A lone glutamate sits among the arginines of a largely helical site on the target, a YlxP-like protein from the Terrabacteria group. Facing it is an antibody Fv. Every structure and outcome here comes from computation, with nothing measured experimentally.

Target sequence: MIIGSCTIHLHIATAQSLKEKRQVLRSLIARIRNEFNVSVAEIDDQDRWQSARLGVAVVATDRVHAQRQLESVVHFIERQRPDCPLLTYEIEML

Starting design: VH: QVQLVQSGAEVKKPGASVKVSCKASGYDFTDGSINWVRQAPRQGLEWMGMINPDVGDTRYAQKFKDRVTMTRDTSTSTVYMELSSLRSEDTAVYYCARRGEDDFENPGFEYWGQGTLVTVSS VL: DIVMTQTPLSLSVTPGQPASISCRSSESFDDDDDDNFVYWYLHKPGQPPQLLIYLASKRLSGVPDRFSGSGSGTDFTLKISRVEAEDVGVYYCMQHINRRATFGGGTKVEIK

A model of the two together, with the target as the first chain:
Amino acid sequence: MIIGSCTIHLHIATAQSLKEKRQVLRSLIARIRNEFNVSVAEIDDQDRWQSARLGVAVVATDRVHAQRQLESVVHFIERQRPDCPLLTYEIEML
Amino acid sequence: QVQLVQSGAEVKKPGASVKVSCKASGYDFTDGSINWVRQAPRQGLEWMGMINPDVGDTRYAQKFKDRVTMTRDTSTSTVYMELSSLRSEDTAVYYCARRGEDDFENPGFEYWGQGTLVTVSS
Amino acid sequence: DIVMTQTPLSLSVTPGQPASISCRSSESFDDDDDDNFVYWYLHKPGQPPQLLIYLASKRLSGVPDRFSGSGSGTDFTLKISRVEAEDVGVYYCMQHINRRATFGGGTKVEIK
């Protein structure tokens, strides 16, 4: 059993309140959950308007498949929300 | 422009299998899931399952999970839905559909194939 | 599996009069009032289904403004303010979340 994780840092350029940020993140998280078999949640920066840190986790039988899944999620975010620049991401196998 | 083109009508006998294709164009094929929906005569729309064409993962409706297989071929931008052990109640029009994704929202199935009639008769 | 229950099963409407269709979900996946993962389609014979409303209340570009959606939690409504001849067909609600979709049973709309 391989567990892959990805930490993703987003800039929410248009958010001017925590409520606006949460609306953007809820929409994005729901869309990820509709495309991928992964666990996803906001894991840090909950008190910041224009910064979001998402955690994504996948269970796979091998590291190559886990890596591909997580990279696919990252590319999906970049295509779907170019208004929320992906500043960094880090993938780790556990 | 997103376009989904399905294979032609099929006539099958009970117990056989059918494989319907859905060729996508006008967008990055790996970007967005394809869903399969059918409608039997005098019945409503019925979701059968989905495939993520980038990673190949599927999720099937409980009713079909033992008889349906969805696959894709990224080199031809085509998804396939195969339904086995056909029965007369599987006579239906089968659609592929894709979520819209131009507006940063969770749109429903905005793009649909033209439909494929599958007739199952003895 | 989630069940989407539509009422009524059919409507016969005088042209120009309003119509209202209800959809109830057996479960709510929305822990917040901001996102309602419910969609409305019109299915006319010989054509693929046509998306009208997404996220319970948002009208797809090109859909006439006589169509409106509302609701939250488990209860959702599609309204047509003035039914026209081109609005004839079967209307479906759908919930789509967590890589699953479920259609309601449909509501046939006819002109008297």

H: and L: mark the binder's heavy and light chains, each numbered sequentially; unprefixed residues belong to the target. That glutamate, Glu35, starts out held by H:Ser33, H:Asn52 and H:Arg99. Nearby, CDR-H3 meets Arg31 and CDR-L3 gathers around Asn34. Each mutant is made from the incumbent, the best design so far.

## Mutant 1: heavy 32

H:Gly32→His, in CDR-H1, is flagged for a predicted loss of affinity. The glycine only grazes Glu35, and histidine merely brushes Arg31, Glu35 and Gln80. H:Asp102 gains a salt bridge to Arg31, but H:Asp28 loses its bridge to Arg79, and hydrogen bonds to Gln80 and Arg31 disappear. The added bulk probably displaces its neighbours. Glycine stays.

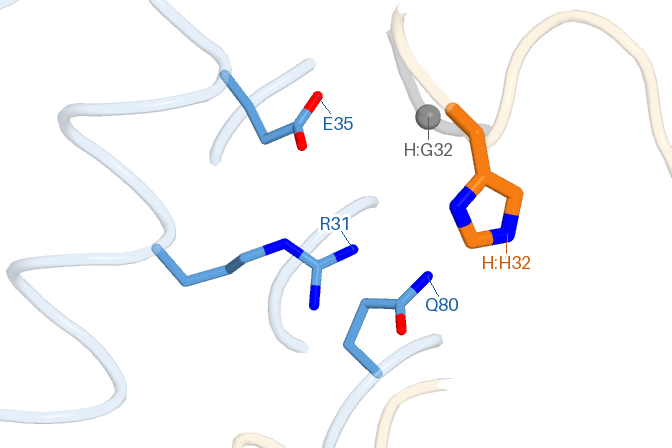
H:Gly32→His, with the old residue gray, the new one orange, and target Arg31, Glu35 and Gln80 blue. Each close-up shows one of several predicted models, with close polar atoms joined by dashes; the text counts only contacts that most of the models share.

## Mutant 2: light 99

L:Arg99→Leu, in CDR-L3, is predicted to weaken binding sharply. The arginine lies along Asn34 through Asn37, hydrogen bonding to Asn37 and, through its backbone, to Asn34. The mutant cannot be placed reliably, so I can only infer that leucine lacks the necessary reach and polarity. Arginine is retained.

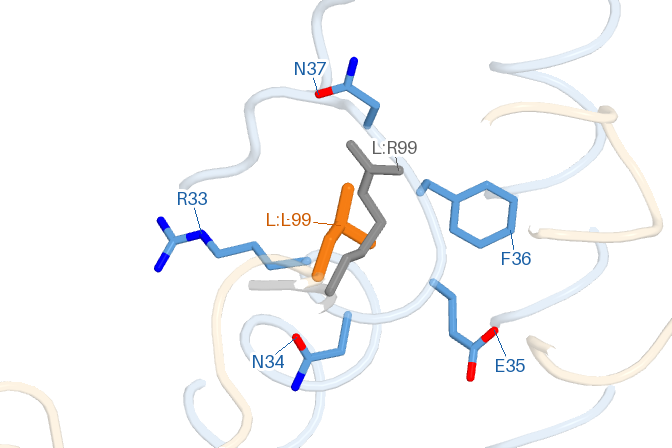
L:Arg99→Leu beside the target stretch from Arg33 to Asn37.

## Mutant 3: heavy 100

For H:Gly100→Arg, in CDR-H3, modelled affinity shows no real departure from the incumbent. Glycine skims Arg31, arginine finds no lasting partner, and H:Phe104 slips off Asp83. The long side chain seems tolerated but unused, and it is not kept.

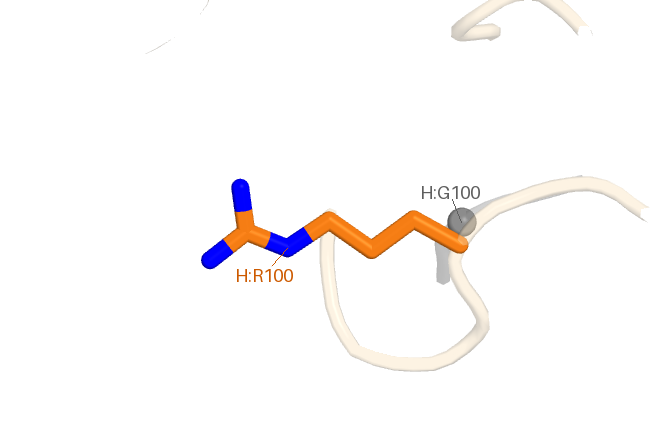
H:Gly100→Arg, with no target residue near enough to draw.

## Mutant 4: heavy 31 and 105, light 98

Together, H:Asp31→Ser, H:Glu105→Ala and L:Asn98→Ile lower the expected affinity. In CDR-H1, serine still rests against Arg79 but lacks the aspartate's hydrogen bond to Gln80. The other positions keep their backbone bonds to Arg31 and Asn34, and alanine adds one to Ser27. However, H:Asn106 releases the backbone of Ser27 and Arg31, and H:Phe104 leaves Asp83. No single mutation can be blamed, and all are dropped.

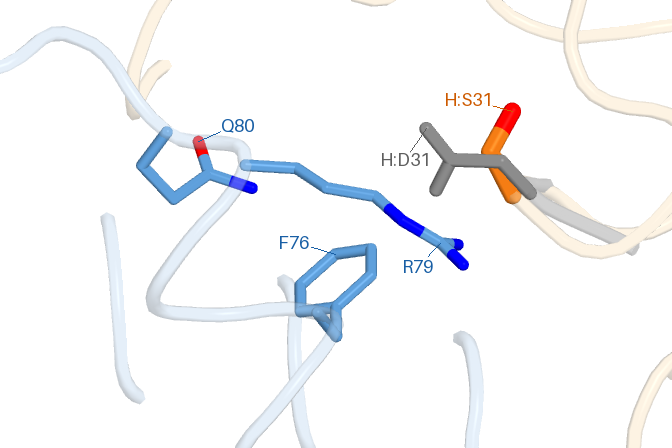
H:Asp31→Ser with target Phe76, Arg79 and Gln80.

## Mutant 5: heavy 107

In a word, the prediction for H:Pro107→Glu is better. Where this CDR-H3 proline hardly reaches Arg31, glutamate lies against it, forms a salt bridge and also hydrogen bonds to Asn34. H:Arg99 settles against Arg31, and H:Phe104 against Ser27 and Leu28. These gains apparently outweigh the like charge of nearby Glu35 and lost contacts with Arg79, Gln80 and Asp83. This becomes the incumbent.

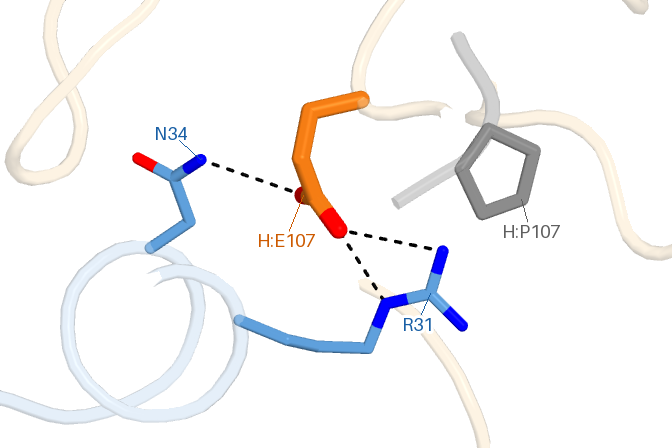
H:Pro107→Glu with target Arg31 and Asn34.

## Mutant 6: heavy 107, light 35 and 96

H:Glu107→Arg, L:Asp35→Tyr and L:His96→Tyr register as roughly neutral for predicted affinity. Arginine gives up the glutamate's hold on Arg31 and Asn34. In CDR-L1, L:Tyr35 trades a salt bridge with Arg26 for packing and a hydrogen bond at Ser27, while L:Tyr96 leans on Asn34 as histidine did. New CDR-H3 bonds to Ser27 may help offset the losses. The incumbent stands.

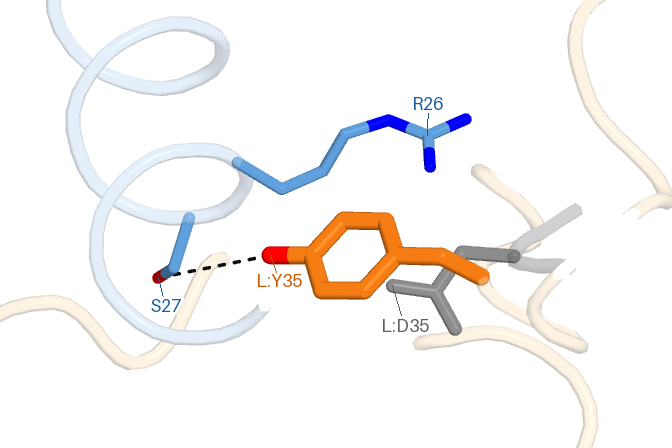
L:Asp35→Tyr with target Arg26 and Ser27.

## Mutant 7: light 96

L:His96→Arg, in CDR-L3, strengthens modelled binding. Both residues sit against Asn34, and the only new contact is elsewhere, a hydrogen bond from H:Glu105 to Gln23. A positive charge near Glu35 may help, but the local contacts do not explain the gain. The arginine is carried forward.

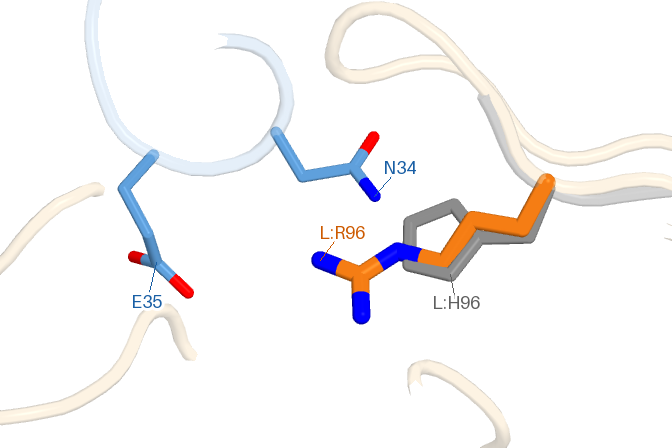
L:His96→Arg with target Asn34 and Glu35.

## Mutant 8: heavy 34

With H:Ile34→Leu, computed affinity stays about level with the incumbent. Neither isomer engages the target steadily from this CDR-H1 position. The bond from H:Glu105 to Gln23 disappears, suggesting that it counts for little alone. Isoleucine stays.

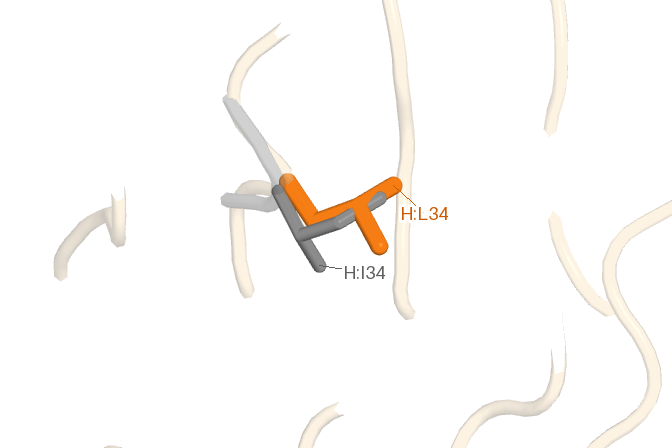
H:Ile34→Leu, with no target residue within drawing distance.

## Mutant 9: heavy 55

H:Val55→Ile, in CDR-H2, leaves expected affinity much as it is. Valine touches Gln69, and isoleucine's extra carbon extends the contact to Phe36. That hydrophobic addition is apparently too small to matter here, and the incumbent is unchanged.

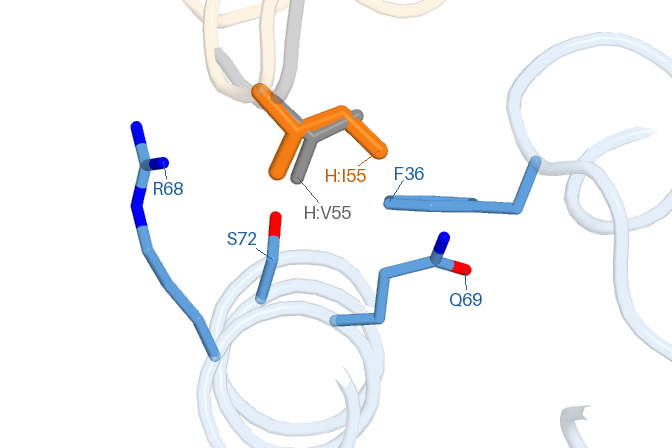
H:Val55→Ile with target Phe36, Arg68, Gln69 and Ser72.

## Mutant 10: heavy 55, light 37 and 97

I would sum up the prediction for H:Val55→Ile, L:Phe37→Pro and L:Ile97→Val as better. H:Ile55 again reaches Phe36 as well as Gln69. Proline in CDR-L1 forfeits the phenylalanine's contact with Ala30, and light position 97 remains at the fringe of Asn34.

Since H:Val55→Ile alone is neutral, the light-chain mutations presumably contribute, perhaps through loop shape, though the contacts do not show how. All three enter the incumbent.

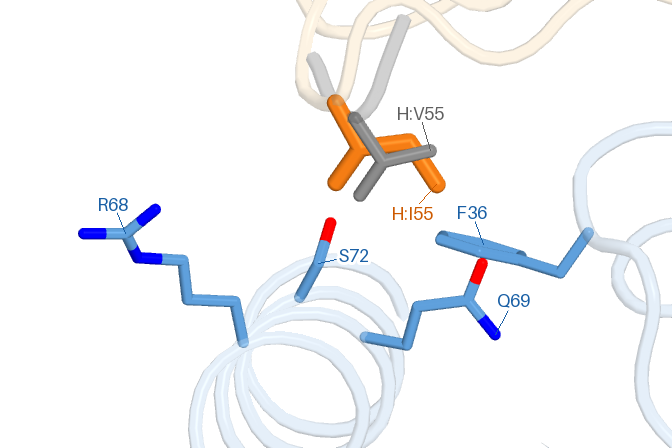
H:Val55→Ile beside target Phe36, Arg68, Gln69 and Ser72.

## Mutant 11: heavy 107

H:Glu107→Asn raises no flag either way for predicted affinity. Asparagine replaces the glutamate's contacts with Arg31 and Asn34 by a hydrogen bond to Arg31. Meanwhile L:Arg96 gains a salt bridge to Glu35, and L:Asp34 loses one to Arg26. A neutral polar partner for Arg31 therefore seems sufficient in this setting. Glutamate stays.

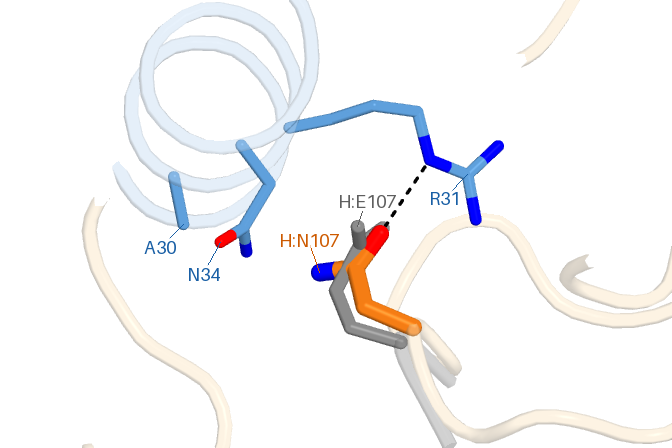
H:Glu107→Asn with target Ala30, Arg31 and Asn34.

## Mutant 12: heavy 55 and 104, light 35

H:Ile55→Leu, H:Phe104→Pro and L:Asp35→Pro weaken computed binding. Leucine adds contact with Arg68 and Ser72, and L:Pro35 gives up only a glancing touch on Arg26. In CDR-H3, however, the phenylalanine spans Ser27, Leu28, Arg31, Gln80 and Arg81, whereas proline retains just Arg81 and the backbone bond to Arg31. H:Arg99 also lets go of Glu35 and Gln80. I suspect the missing ring, but this mutant does not isolate it. None is kept.

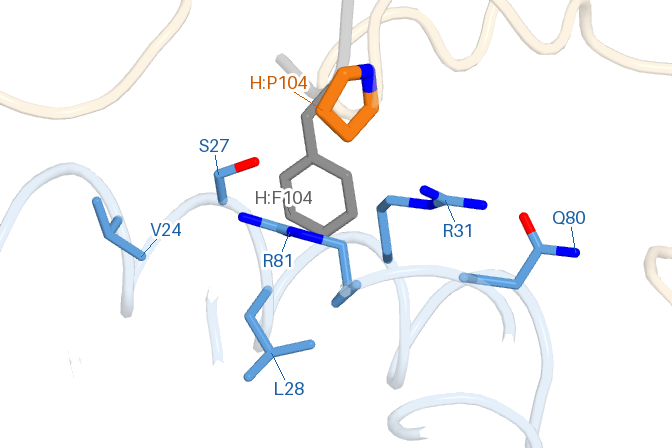
H:Phe104→Pro with target Val24, Ser27, Leu28, Arg31, Gln80 and Arg81.

## Mutant 13: light 33

For L:Asp33→Lys, predicted affinity is on a par with the incumbent. The CDR-L1 aspartate scarcely meets Arg26, and lysine makes no stable contact, so the position is probably too peripheral for charge reversal to matter. Aspartate remains.

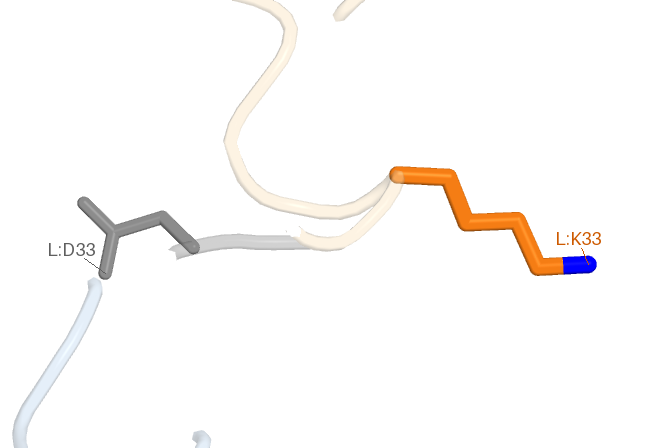
L:Asp33→Lys, with the old binder laid onto the new pose and no target residue close enough to show.

## Mutant 14: light 97

L:Val97→Ser leaves modelled affinity essentially as is. Both residues only brush Asn34, although L:Asp34 loses its packing against Arg26. This CDR-L3 position appears to accept a small side chain of either polarity. Valine is retained.

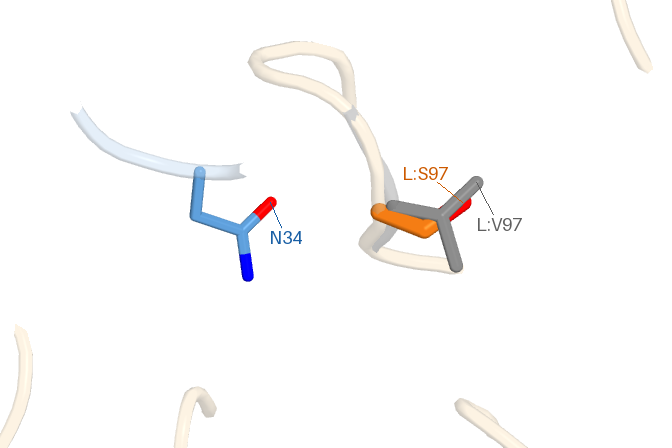
L:Val97→Ser with target Asn34.

## Mutant 15: heavy 32 and 104, light 99

Put briefly, the prediction for H:Gly32→Ala, H:Phe104→Ala and L:Arg99→Trp is far worse. H:Ala32 grazes Glu35 just as glycine does, but H:Ala104 reduces the ring's broad footprint to a faint touch on Arg31. Tryptophan holds Asn34 while losing the arginine's contacts from Glu35 to Asn37. Stripping both anchors plausibly explains the large drop, though their shares cannot be separated. The incumbent stands.

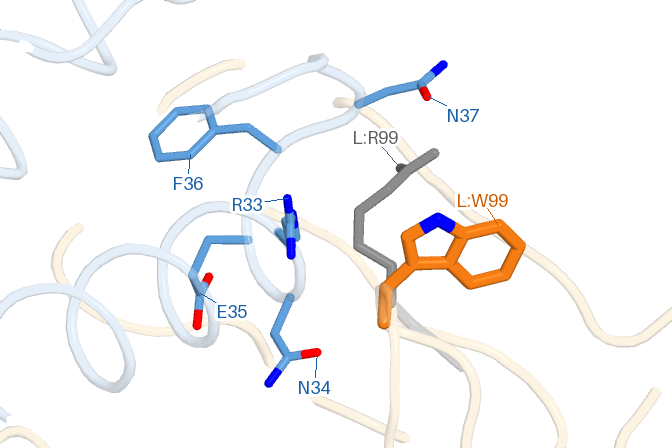
L:Arg99→Trp beside the target stretch from Arg33 to Asn37.

## Mutant 16: heavy 31 and 52, light 35

H:Asp31→Leu, H:Asn52→Ile and L:Asp35→Met are flagged for a large predicted loss of affinity. Leucine reaches Phe76 but sacrifices a salt bridge to Arg79. In CDR-H2, isoleucine touches Glu35 without the asparagine's hydrogen bond to its backbone. Methionine, replacing a marginal contact, lies against Arg26 and Ser27. H:Ser33 and H:Arg99 also lose polar bonds to Glu35, so the added hydrophobic contact seems a poor exchange for that network. All are discarded.

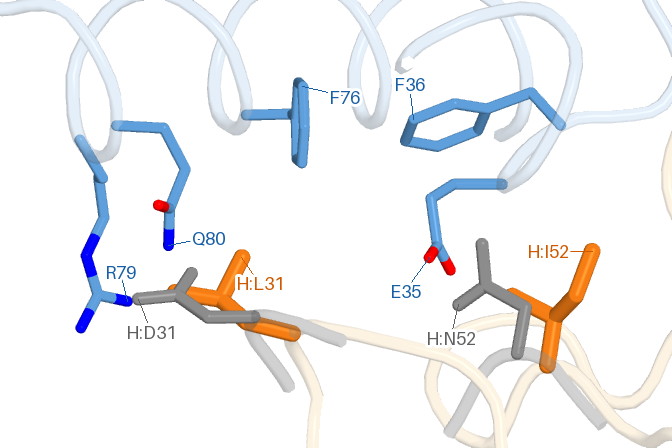
H:Asp31→Leu and H:Asn52→Ile with target Glu35, Phe36, Phe76, Arg79 and Gln80.

## What the target wants

The best design is mutant 10, carrying H:Val55→Ile, H:Pro107→Glu, L:Phe37→Pro, L:His96→Arg and L:Ile97→Val. It is predicted to bind far better than the start, with a confidently modelled interface.

Final design: VH: QVQLVQSGAEVKKPGASVKVSCKASGYDFTDGSINWVRQAPRQGLEWMGMINPDIGDTRYAQKFKDRVTMTRDTSTSTVYMELSSLRSEDTAVYYCARRGEDDFENEGFEYWGQGTLVTVSS VL: DIVMTQTPLSLSVTPGQPASISCRSSESFDDDDDDNPVYWYLHKPGQPPQLLIYLASKRLSGVPDRFSGSGSGTDFTLKISRVEAEDVGVYYCMQRVNRRATFGGGTKVEIK

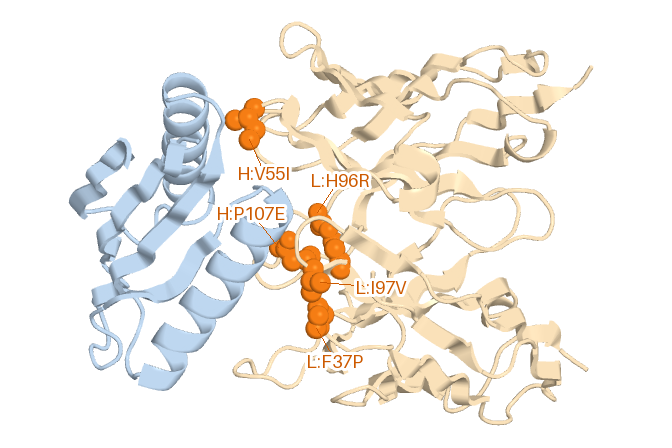
The final complex, with the target pale blue, the binder pale orange and side chains that differ from the start as orange spheres.

The predictions favor a polar grip on Arg31, Asn34 and Glu35. Glu35 takes hydrogen bonds from H:Ser33 and H:Asn52 and a countercharge from H:Arg99. Arg31 suits glutamate at heavy 107, with asparagine doing about as well. Around Asn34, the favored residues are arginines at light 96 and 99, the latter reaching on to Asn37. Beside this centre, the aromatic ring of H:Phe104 supplies broad packing, and the acidic H:Asp31 pairs with Arg79.

Heavy 34, 55 and 100 and light 33 and 97 tolerate the single mutations tried. The predictions argue against histidine's bulk at heavy 32 and a hydrophobic replacement for L:Arg99. On the evidence of combined mutations only, they also disfavor shrinking H:Phe104 or trading the polar partners of Glu35 and Arg79 for hydrophobic ones.